Interviewer: The target is a carrier domain-containing protein from Gammaproteobacteria, possibly only one domain of it. Target sequence: MERRRQIKQFVLQNFLFSDKEDAIDDHDSLIRGGIVDSTGIHELILFLEQNYQISVTPEEMTPATFDSIHSVDAFVTRKLLA
The starting antibody, as heavy and light variable domains: VH: QVQLVQSGAEVKKPGSSVKVSCKASGGTLRGGYVSWVRQAPGQGLEWMGWILPSLGTTNYAQKFQGRVIITADESSNTAYMELNSLKSEDTAVYYCAKRVRERGDDDDDGGYKINIIWGQGTMVTVSS VL: DIVLTQTPLSLPVSLGDQASISCRSSQSLLNEDFNDYYHWYLQKPGQSPKLLIYKASNRASGVPDRFSGSGSGTDFTLKISRVEAEDLGVYFCSQVDLDLRRTFGAGTKLELK

Co-folded model of the target and the binder:
């Protein structure tokens, strides 16, 4: 839960320029909803890699993984469970 | 390659506190979690908690909630674990540990492998 | 609270034997990636623990292929196909939850007969 909130705050601050948690739902589409473009996805990936010390491979950079705060959090969780 | 070097052994009296340091060298403490695990003599491993230094957040095992404080100082590249109100049952080796990623050869098709690096351990003895 | 039960607690072997260690969790995690939560560590005498197997079956870097892990649900097994002297020590299973809170089994001492 705390990790998902951290990811959501990054999205809110950097792509929506808001501090209101209800400005986006965790399941809302980031890509198809126009909130985050391809440059923004790379910025999100850098945030994740730097803060959680995970690696995202080109094969893992899929819309299914990065299209919502919920799916991003699930991906990060799986990378951390080792 | 990151290495974790811990502070030296300590002898403490019941009711006192101990603060163990864990310094990262060959890399940064920032990024990822630093965990603390202890092991009483002849016993198993017991997780105490973690810190995420980059975001300043912590999580403690329920057994230690209220007695343990885990901190990190990015300027010294060091994490700390402080355990208060010591009892003889707190006699143990205390370890810090950090998850790391390891790459294969540059020509590898595979992804990264995972490893855990551990500090050398700090013996804390609590005796009257 | 989750309890991990390892069996046996002591496993006497001869070099070259096959060894098998079991770990059972007191709670079923209803999740399709259940194996992602379970790991194995080896602690040799006088050393820090080392990760051996992560996510039930993945060998950590530098771990020989004579080590294999398997399992599902609440039951997990570590096997050593041919025990060598460097394999002696205490084996711990571990469970990690979604908040990265860890539980360890009591350990299994692999020792010479």
């Amino acid at each position: 839960m705390e990790r998902r909130r951290q990811i959501k705050q990054f999205v809110l601050q950097n792509f929506l320029f808001s501090d209101k948690e209800d400005a986006i739902d965790d399941h809302d589409s980031l890509i198809r909803g126009g909130i985050v473009d391809s440059t923004g996805i790379h910025e999100l990936i850098l945030f994740l890699e730097q803060n959680y010390q995970i690696s995202v491979t080109p094969e893992e950079m899929t819309p299914a993984t990065f299209d919502s705060i919920h799916s991003v959090d699930a991906f990060v969780t799986r990378k951390l469970l080792a | 390659q990151v290495q974790l070097v811990q502070s030296g052994a300590e002898v403490k009296k019941p009711g006192s506190s101990v603060k163990v340091s864990c310094k990262a060298s060959g890399g940064t403490l920032r990024g990822g979690y630093v965990s603390w695990v202890r092991q009483a003599p002849g016993q198993g491993l017991e997780w105490m908690g973690w810190i995420l230094p980059s975001l300043g957040t912590t999580n403690y095992a329920q057994k230690f909630q209220g007695r343990v404080i885990i901190t990190a100082d990015e300027s010294s590249n060091t994490a700390y674990m402080e355990l208060n109100s010591l009892k003889s049952e707190d006699t143990a080796v205390y370890y810090c540990a950090k998850r790391v990623r390891e790459r294969g050869d540059d020509d590898d098709d595979g992804g990264y492998k995972i490893n855990i690096i551990w500090g050398q351990g700090t013996m804390v003895t609590v005796s009257s | 609270d989750i309890v991990l039960t390892q069996t046996p607690l002591s496993l006497p072997v001869s070099l070259g034997d096959q060894a098998s260690i079991s770990c059972r969790s007191s709670q079923s995690l209803l999740n399709e990636d259940f194996n992602d939560y379970y790991h194995w560590y080896l602690q040799k005498p006088g050393q820090s623990p080392k990760l051996l197997i992560y996510k039930a079956s993945n060998r950590a870097s530098g771990v020989p292929d004579r080590f294999s892990g398997s399992g599902s649900g609440t039951d997990f097994t570590l096997k050593i196909s041919r025990v060598e002297a460097e394999d002696l020590g205490v084996y711990f299973c571990s469970q990690v939850d979604l908040d990265l809170r860890r539980t360890f089994g009591a350990g299994t001492k692999l020792e010479l007969k």
The structures and binding effects discussed here are all computed estimates, and only experiments could confirm them.

Interviewer: The first step combines heavy p.Tyr33Trp, heavy p.Lys98Glu and light p.Asp33Pro. What do they do to the strength of the complex?

Designer: Counting straight along each chain, heavy Tyr33 sits in CDR-H1 and packs against the target's Tyr52 and Leu80. Heavy Lys98, in CDR-H3, only grazes the target's Gln53, and light Asp33, in CDR-L1, skims its Arg78. Together the replacements are predicted to weaken the complex greatly, so the starting design remains the incumbent. The model finds no reliable placement for the variant, so its new contacts can't be read. Losing light Asp33's negative charge near the positive Arg78 may contribute, but the three changes can't be separated.

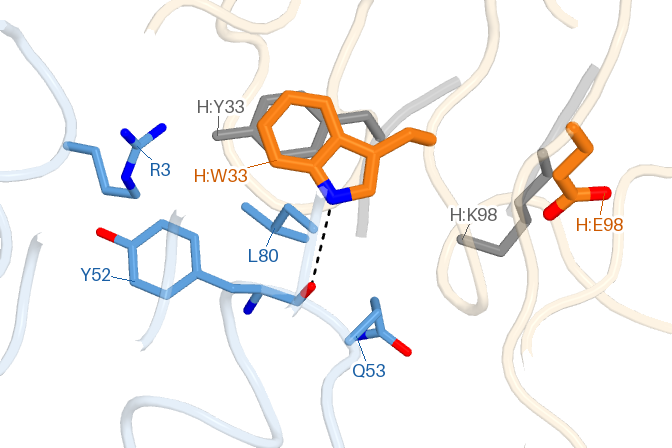
Heavy p.Tyr33Trp and p.Lys98Glu near the target's Arg3, Tyr52, Gln53 and Leu80, with old side chains in gray, new ones in orange and target residues in blue. In every panel, a dashed line is a polar contact in that particular model; the discussion ignores those that don't recur across predictions.

Interviewer: Next come heavy p.Arg30Ser, p.Thr57Lys and p.Arg101Lys. How does predicted affinity change?

Designer: Arg30, in CDR-H1, just brushes the target's Asn51. Thr57, in CDR-H2, hydrogen-bonds to and packs on Glu2. Arg101, in CDR-H3, does more: its side chain hydrogen-bonds to the backbone of Gln53 and Ile54 and to Ser55, and it packs on Gln53 and Ile54. Predicted affinity falls steeply, and the incumbent stays. Again no trustworthy pose emerges. Lysine keeps the positive charge at 101 but has fewer ways to hydrogen-bond than arginine, which may matter here.

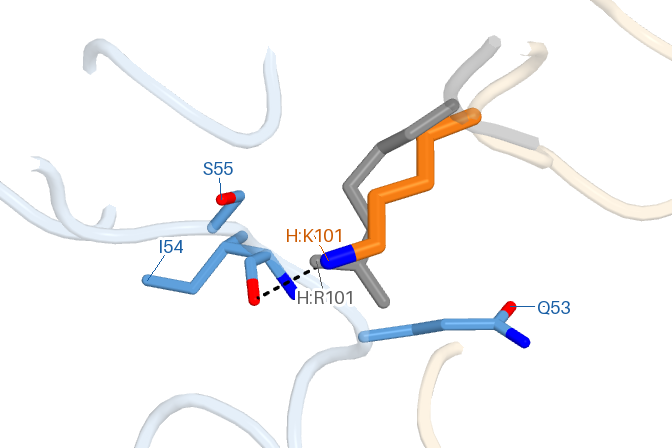
Heavy p.Arg101Lys near the target's Gln53, Ile54 and Ser55.

Interviewer: Are heavy p.Tyr33Gly, heavy p.Thr57Leu and light p.Asp33Ser, taken together, deleterious to binding of the target?

Designer: The old residues are familiar: heavy Tyr33 on the target's Tyr52 and Leu80, heavy Thr57 bonded to and resting on Glu2, and light Asp33 lightly touching Arg78. Yes, the set is predicted to be deleterious, and the incumbent is unchanged. The variant's contacts can't be assigned with confidence. Glycine has no side chain to replace tyrosine's packing, which probably accounts for part of the loss.

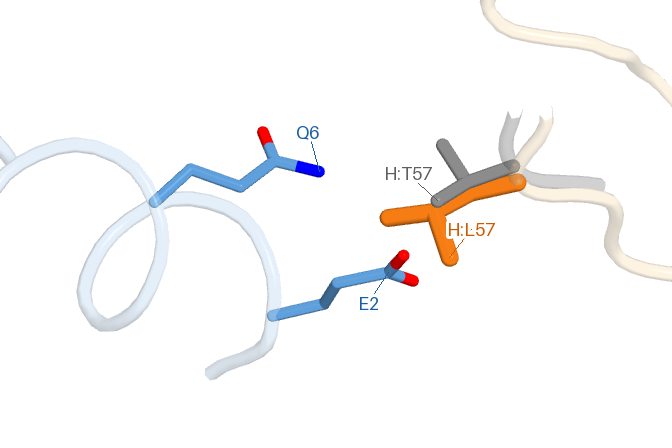
Heavy p.Thr57Leu near the target's Glu2 and Gln6, with the variant laid onto the earlier design's pose.

Interviewer: Now heavy p.Leu55Phe arrives with light p.Asn31Asp and p.Asn58Asp. What happens to the strength of the complex?

Designer: Heavy Leu55, in CDR-H2, packs on the target's Gln6, Asn51 and Tyr52. The two light asparagines, in CDR-L1 and CDR-L2, have no steady contact. The combination is predicted to strengthen the complex, and it becomes the new incumbent. Phe55 keeps all three neighbors and adds the target's Phe47. Elsewhere, heavy Tyr33 gains a hydrogen bond to Arg3 but stops packing on Tyr52. The larger aromatic side chain at 55 is a likely contributor, though the light-chain changes come with it and their share is unknown.

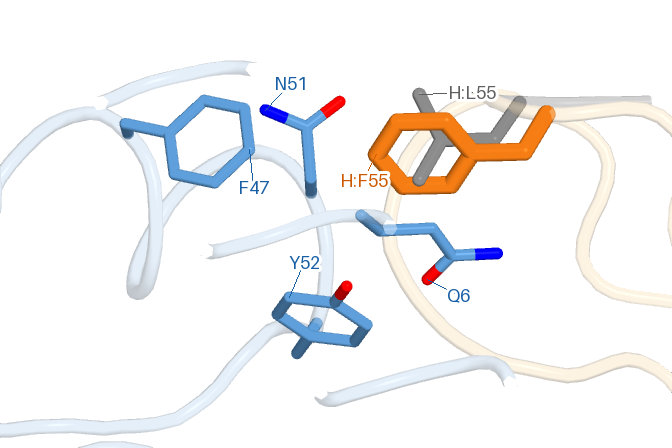
Heavy p.Leu55Phe near the target's Gln6, Phe47, Asn51 and Tyr52.

Interviewer: Light p.Asp97His is made alone. Describe the change in predicted affinity.

Designer: Asp97, in CDR-L3, makes only marginal contact with the target's Leu81. Even so, predicted affinity drops sharply, and the incumbent holds its place. The histidine variant has no dependable pose. With no other change present, the effect belongs to this replacement, but so faint a contact doesn't explain its size.

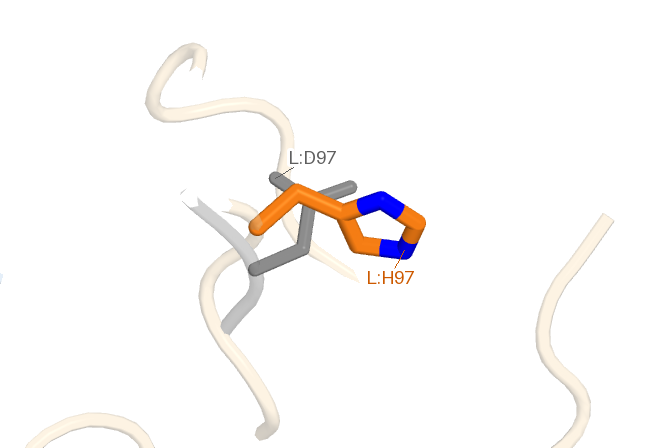
Light p.Asp97His, with no target residue close enough to be drawn.

Interviewer: Heavy p.Ser54Ala and p.Phe55Leu come as a pair. Are they deleterious to binding?

Designer: In CDR-H2, Ser54 hydrogen-bonds to and packs on the target's Asn51, while Phe55 covers Gln6, Phe47, Asn51 and Tyr52. The pair is predicted to be strongly deleterious, so both old residues stay in the incumbent. No new contacts can be read with confidence. Alanine lacks serine's hydroxyl and leucine lacks phenylalanine's ring, so either loss could hurt.

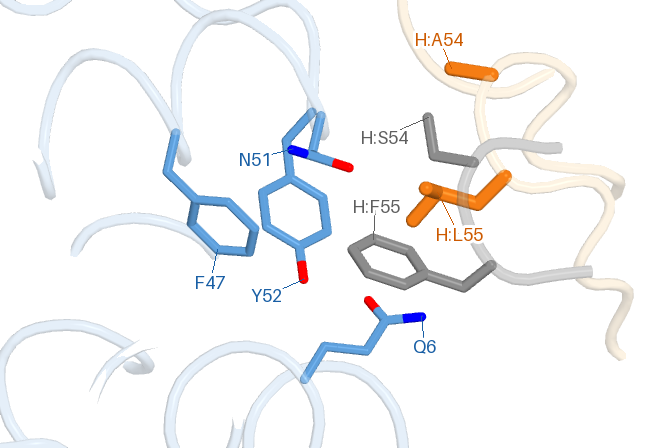
Heavy p.Phe55Leu and p.Ser54Ala near the target's Gln6, Phe47, Asn51 and Tyr52.

Interviewer: What do heavy p.Thr57Tyr and p.Arg99Val do to the strength of the complex?

Designer: In the incumbent, Thr57 packs on the target's Glu2 and hydrogen-bonds to Gln6. Arg99, in CDR-H3, uses its side chain to hydrogen-bond to the backbone of Gln53 and Lys79, and it packs on Leu80. The model expects a much weaker complex, and the incumbent is kept. The variant's placement is too uncertain to interpret. Valine's side chain can't form hydrogen bonds, a probable cost at 99, but tyrosine at 57 may share the blame.

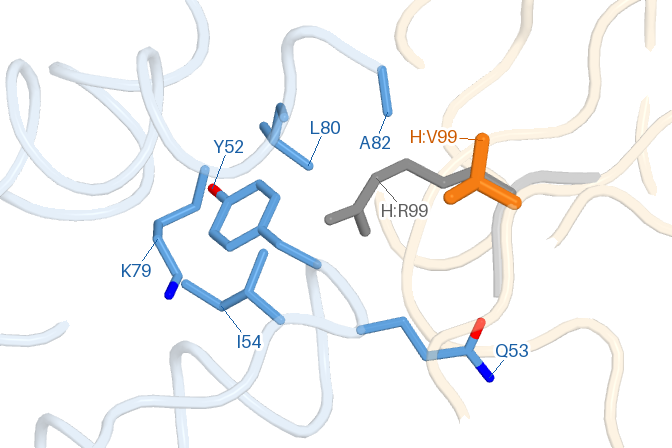
Heavy p.Arg99Val near the target's Tyr52, Gln53, Ile54, Lys79, Leu80 and Ala82, with the variant laid onto the earlier design's pose.

Interviewer: Heavy p.Gly31Gln and p.Lys98Leu follow. Where does predicted affinity go?

Designer: Both old residues touch the target lightly: Gly31, in CDR-H1, near Gln50, Asn51 and Gln53, and Lys98 near Gln53. Predicted affinity falls by a large amount, leaving the incumbent as it is. No confident arrangement is available for the new side chains. Added bulk at Gly31 is one possible cause, but the slight contacts don't settle it.

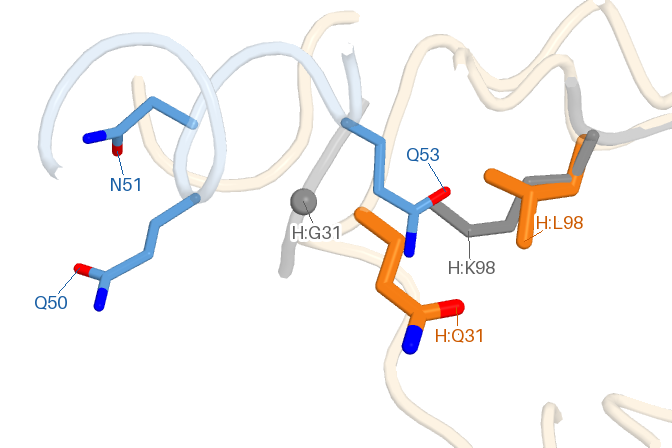
Heavy p.Gly31Gln and p.Lys98Leu near the target's Gln50, Asn51 and Gln53, with the variant laid onto the earlier design's pose.

Interviewer: Is heavy p.Ile116Thr, on its own, deleterious to binding of the target?

Designer: Ile116 lies late in CDR-H3 and barely reaches the target's Ala82. No, the replacement is predicted to be advantageous, and the incumbent now carries Thr116. The threonine has no steady contact with the target, so the contacts don't explain the gain. It does belong to this replacement, as nothing else changes.

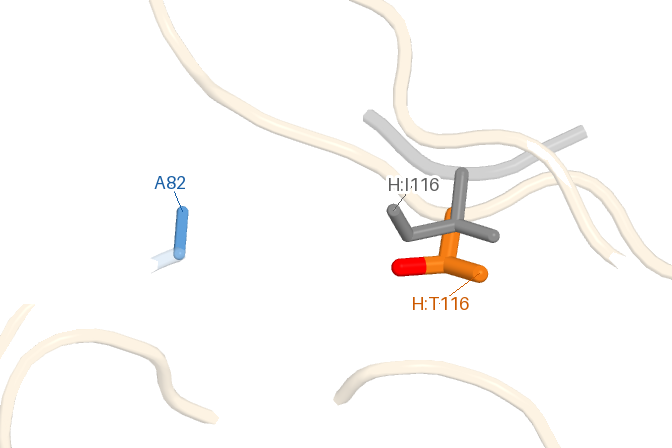
Heavy p.Ile116Thr near the target's Ala82.

Interviewer: Heavy p.Ser54Pro and p.Phe55Trp are next. What is their effect on the strength of the complex?

Designer: Ser54 hydrogen-bonds to and packs on the target's Asn51, and Phe55 packs on Gln6, Phe47, Asn51 and Tyr52. The pair is predicted to weaken the complex, so the incumbent is retained. Trp55 keeps all four of phenylalanine's neighbors, and heavy Arg101 newly packs on Glu49. Pro54 still packs on Asn51 but loses the hydrogen bond, which is a reasonable suspect.

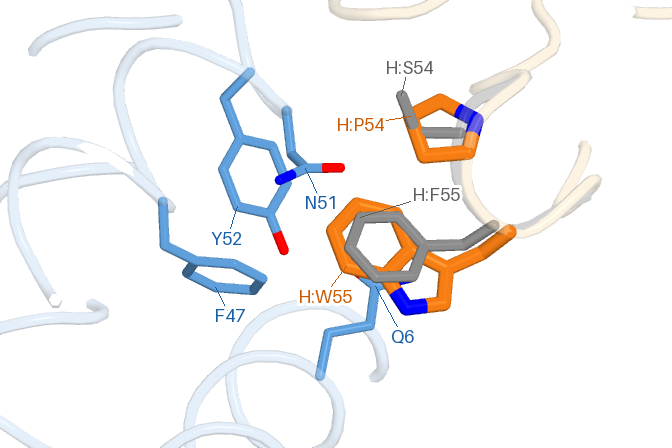
Heavy p.Phe55Trp and p.Ser54Pro near the target's Gln6, Phe47, Asn51 and Tyr52.

Interviewer: How does predicted affinity respond to heavy p.Tyr112Asn with light p.Asp31Tyr and p.Asp97Leu?

Designer: Heavy Tyr112, in CDR-H3, packs on the target's Ser55. Light Asp31 has no steady contact, and light Asp97 grazes Leu81. Predicted affinity plunges, and the incumbent stands. The new side chains have no reliable positions. Asparagine is smaller than tyrosine and has no ring to pack with, a possible factor, but any of the three replacements could be responsible.

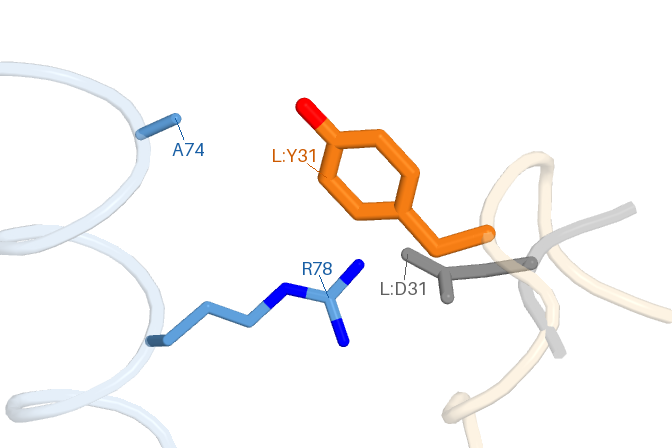
Light p.Asp31Tyr near the target's Ala74 and Arg78, with the variant laid onto the earlier design's pose.

Interviewer: Are heavy p.Leu52Gln and p.Asp109Tyr deleterious to binding?

Designer: Leu52, in CDR-H2, packs on the target's Tyr52, and Asp109, in CDR-H3, barely meets Thr57. No, together they are predicted to be advantageous, and both enter the incumbent. Gln52 gives up the packing but hydrogen-bonds to the target's Gln6, while Tyr109 has no steady contact. Heavy Arg30 gains a hydrogen bond from its backbone to Gln53, and heavy Arg99 loses its bond to that residue's backbone. A polar side chain facing polar Gln6 is a sensible explanation, but the pair isn't separated.

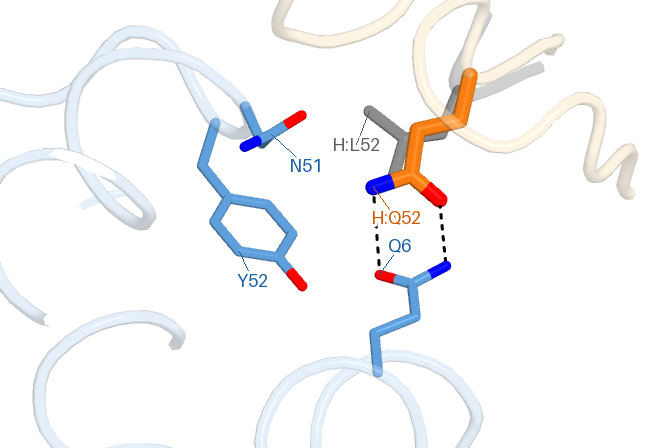
Heavy p.Leu52Gln near the target's Gln6, Asn51 and Tyr52.

Interviewer: What do heavy p.Tyr33Thr, p.Phe55Leu and p.Arg101Leu do to the strength of the complex?

Designer: Tyr33 now packs on the target's Leu80 alone, and Phe55 on Gln6, Phe47, Asn51 and Tyr52. Arg101 packs on Gln53 and Ile54 and hydrogen-bonds to the backbone of Ile54 and to Ser55. The three are predicted to weaken the complex, and the incumbent is unchanged. Thr33 has no steady contact, Leu55 keeps only Gln6 and Asn51, and Leu101 packs on Gln53, Ile54 and Ser55 without hydrogen bonds. New hydrogen bonds from heavy Gln52 and Arg99 to the target's backbone evidently don't compensate for the lost packing and polar contacts.

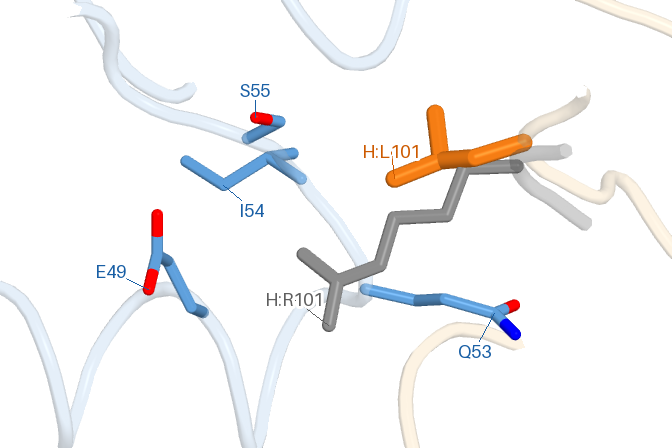
Heavy p.Arg101Leu near the target's Glu49, Gln53, Ile54 and Ser55.

Interviewer: Describe the change in predicted affinity from heavy p.Thr57Lys and p.Arg99Glu.

Designer: Thr57 packs on the target's Glu2, and Arg99's side chain hydrogen-bonds to the backbone of Lys79. Predicted affinity falls heavily, and the incumbent remains. No pose is firm enough to show new contacts. Glutamate reverses the charge at 99 near a lysine-bearing stretch, so it may not simply take over arginine's role. Lysine at 57 ought to suit Glu2 by charge, yet neither set containing it does well.

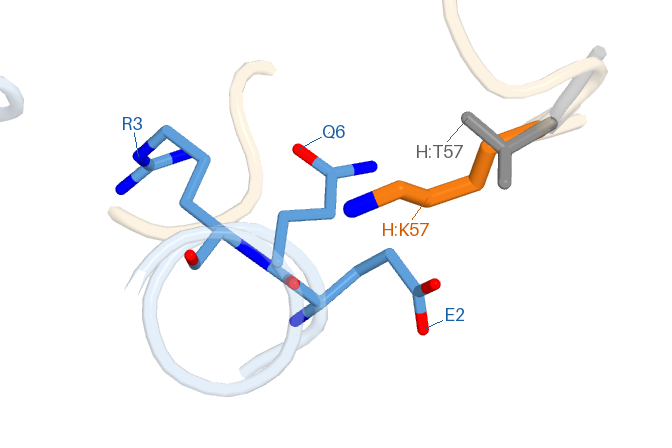
Heavy p.Thr57Lys near the target's Glu2, Arg3 and Gln6, with the variant laid onto the earlier design's pose.

Interviewer: Is the pairing of heavy p.Tyr112Gln and light p.Leu98Phe deleterious?

Designer: Heavy Tyr112 packs on the target's Ser55. Light Leu98, in CDR-L3, packs on Met1 and hydrogen-bonds to Arg3 through its backbone. Yes, the pair is predicted to be deleterious, and the incumbent keeps both old residues. Gln112 actually gains hydrogen bonds to Ser55 and its backbone, and Phe98 keeps the bond to Arg3 but not the packing on Met1. Heavy Ser54 also loses its hold on Asn51. The losses apparently outweigh the new bonds.

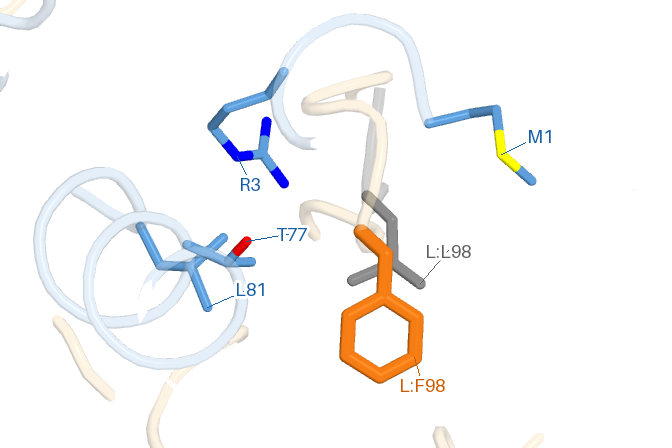
Light p.Leu98Phe near the target's Met1, Arg3, Thr77 and Leu81.

Interviewer: Heavy p.Gly32Ser and p.Arg99Phe come up now. Do they make the complex stronger or weaker?

Designer: Gly32, in CDR-H1, shares a backbone-to-backbone hydrogen bond with the target's Asn51, and Arg99 bonds to the backbone of Lys79. The complex is predicted to become far weaker, so the incumbent stays put. Ser32 bonds to Gln53 instead, and Phe99 packs on Ala82. Heavy Thr28 and Gly31 and light Arg102 pick up hydrogen bonds, but heavy Ser54 lets go of Asn51 and Arg101 stops packing on Gln53. Phenylalanine can't replace arginine's side-chain hydrogen bond, a likely part of the cost.

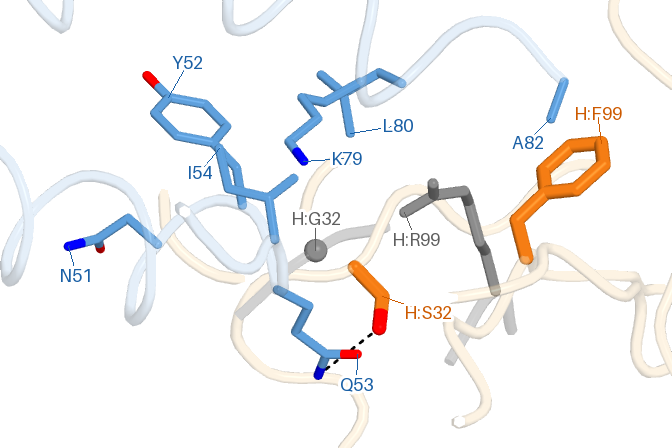
Heavy p.Arg99Phe and p.Gly32Ser near the target's Asn51, Tyr52, Gln53, Ile54, Lys79, Leu80 and Ala82.

Interviewer: And predicted affinity with heavy p.Gly31Ile, p.Ser54Thr and p.Arg101Pro?

Designer: Gly31 hydrogen-bonds to the target's Gln53 through its backbone. Ser54 bonds to and packs on Asn51, and Arg101 packs on Gln53 and Ile54 while bonding to Ile54's backbone and to Ser55. Predicted affinity declines severely, and the incumbent survives. Ile31 packs on Gln50, Asn51 and Gln53, but Thr54 scarcely meets Asn51. Pro101 retains the packing without the hydrogen bonds, which its side chain can't make. That loss is a plausible cause, alongside the weakened contact at 54.

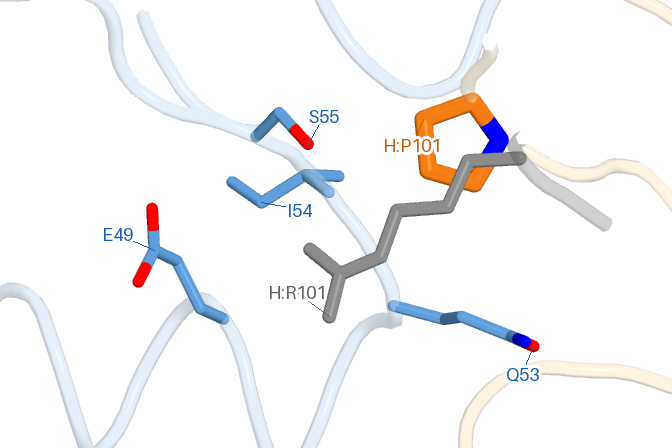
Heavy p.Arg101Pro near the target's Glu49, Gln53, Ile54 and Ser55.

Interviewer: Are heavy p.Arg99Asp, heavy p.Tyr112Gln and light p.Val96Ile deleterious as a set?

Designer: Heavy Arg99 bonds to the backbone of the target's Lys79, heavy Tyr112 packs on Ser55, and light Val96, in CDR-L3, packs on Leu81. Yes, severely so by prediction, and the incumbent is not replaced. Asp99 and Gln112 make only fleeting contact, while Ile96 still packs on Leu81. Heavy Arg101 shifts to Leu80, abandoning Gln53, Ile54 and Ser55. Aspartate is shorter than arginine and oppositely charged, so its poor fit at 99 is unsurprising.

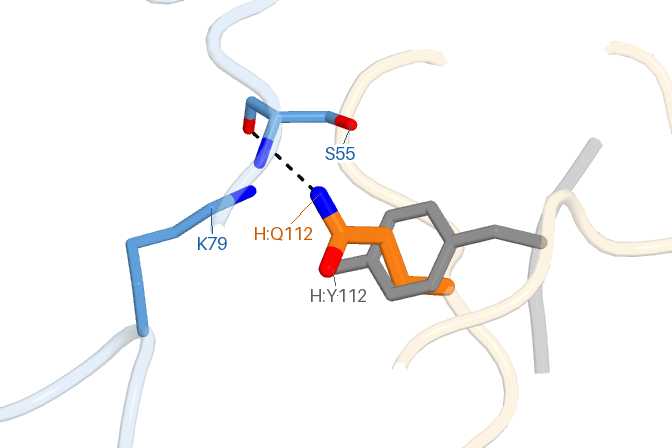
Heavy p.Tyr112Gln near the target's Ser55 and Lys79, with the old binder laid onto the new pose.

Interviewer: Which design is best overall?

Designer: It is the incumbent carrying heavy p.Leu52Gln, p.Leu55Phe, p.Asp109Tyr and p.Ile116Thr, with light p.Asn31Asp and p.Asn58Asp. It is predicted to bind far more strongly than the starting design.
Final sequences: VH: QVQLVQSGAEVKKPGSSVKVSCKASGGTLRGGYVSWVRQAPGQGLEWMGWIQPSFGTTNYAQKFQGRVIITADESSNTAYMELNSLKSEDTAVYYCAKRVRERGDDDDYGGYKINTIWGQGTMVTVSS VL: DIVLTQTPLSLPVSLGDQASISCRSSQSLLDEDFNDYYHWYLQKPGQSPKLLIYKASDRASGVPDRFSGSGSGTDFTLKISRVEAEDLGVYFCSQVDLDLRRTFGAGTKLELK

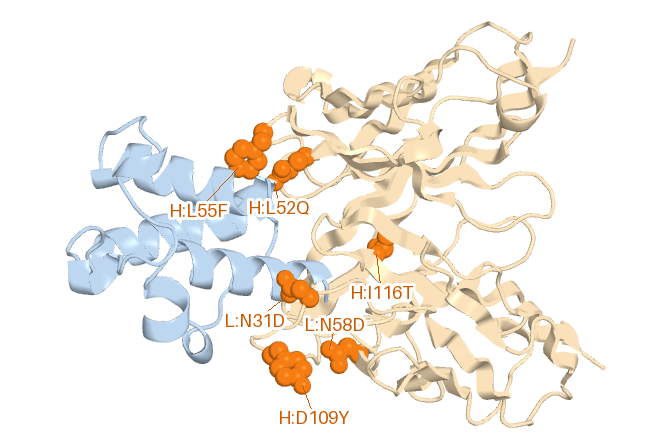
The whole final complex, with the target in pale blue, the binder in pale orange and the side chains that differ from the start as orange spheres.

Interviewer: What, then, does this target want from a binder?

Designer: The predictions favor a large aromatic at heavy 55, over the target's Gln6, Phe47, Asn51 and Tyr52. Phenylalanine arrives in a gain, and both sets returning it to leucine lose. Tryptophan keeps the contacts but is tested only beside a proline at 54. Next door, serine is favored at 54 for its hydrogen bond to Asn51; alanine, proline and threonine all appear in losing sets. Glutamine at 52 looks useful for reaching Gln6.

In CDR-H3, keep arginine at 99 and 101, where long, positive side chains hydrogen-bond to the target's backbone. Every set that replaces either one does worse, including the set with lysine at 101. Tyrosine is the safer choice at heavy 33 and 112, and threonine at 57, though none of these is tested alone. Keep the glycines at heavy 31 and 32 as well, with the same caution.

On the light chain, Leu98, Val96 and the unchanged Phe34 offer nonpolar contact around the target's Met1, Thr77 and Leu81. Avoid replacing Asp97: histidine alone brings a large predicted loss, for reasons the contacts don't reveal. Threonine at heavy 116 is a similar puzzle in the other direction, a predicted gain without a visible contact. So the contacts are a useful guide to this target, but an incomplete one.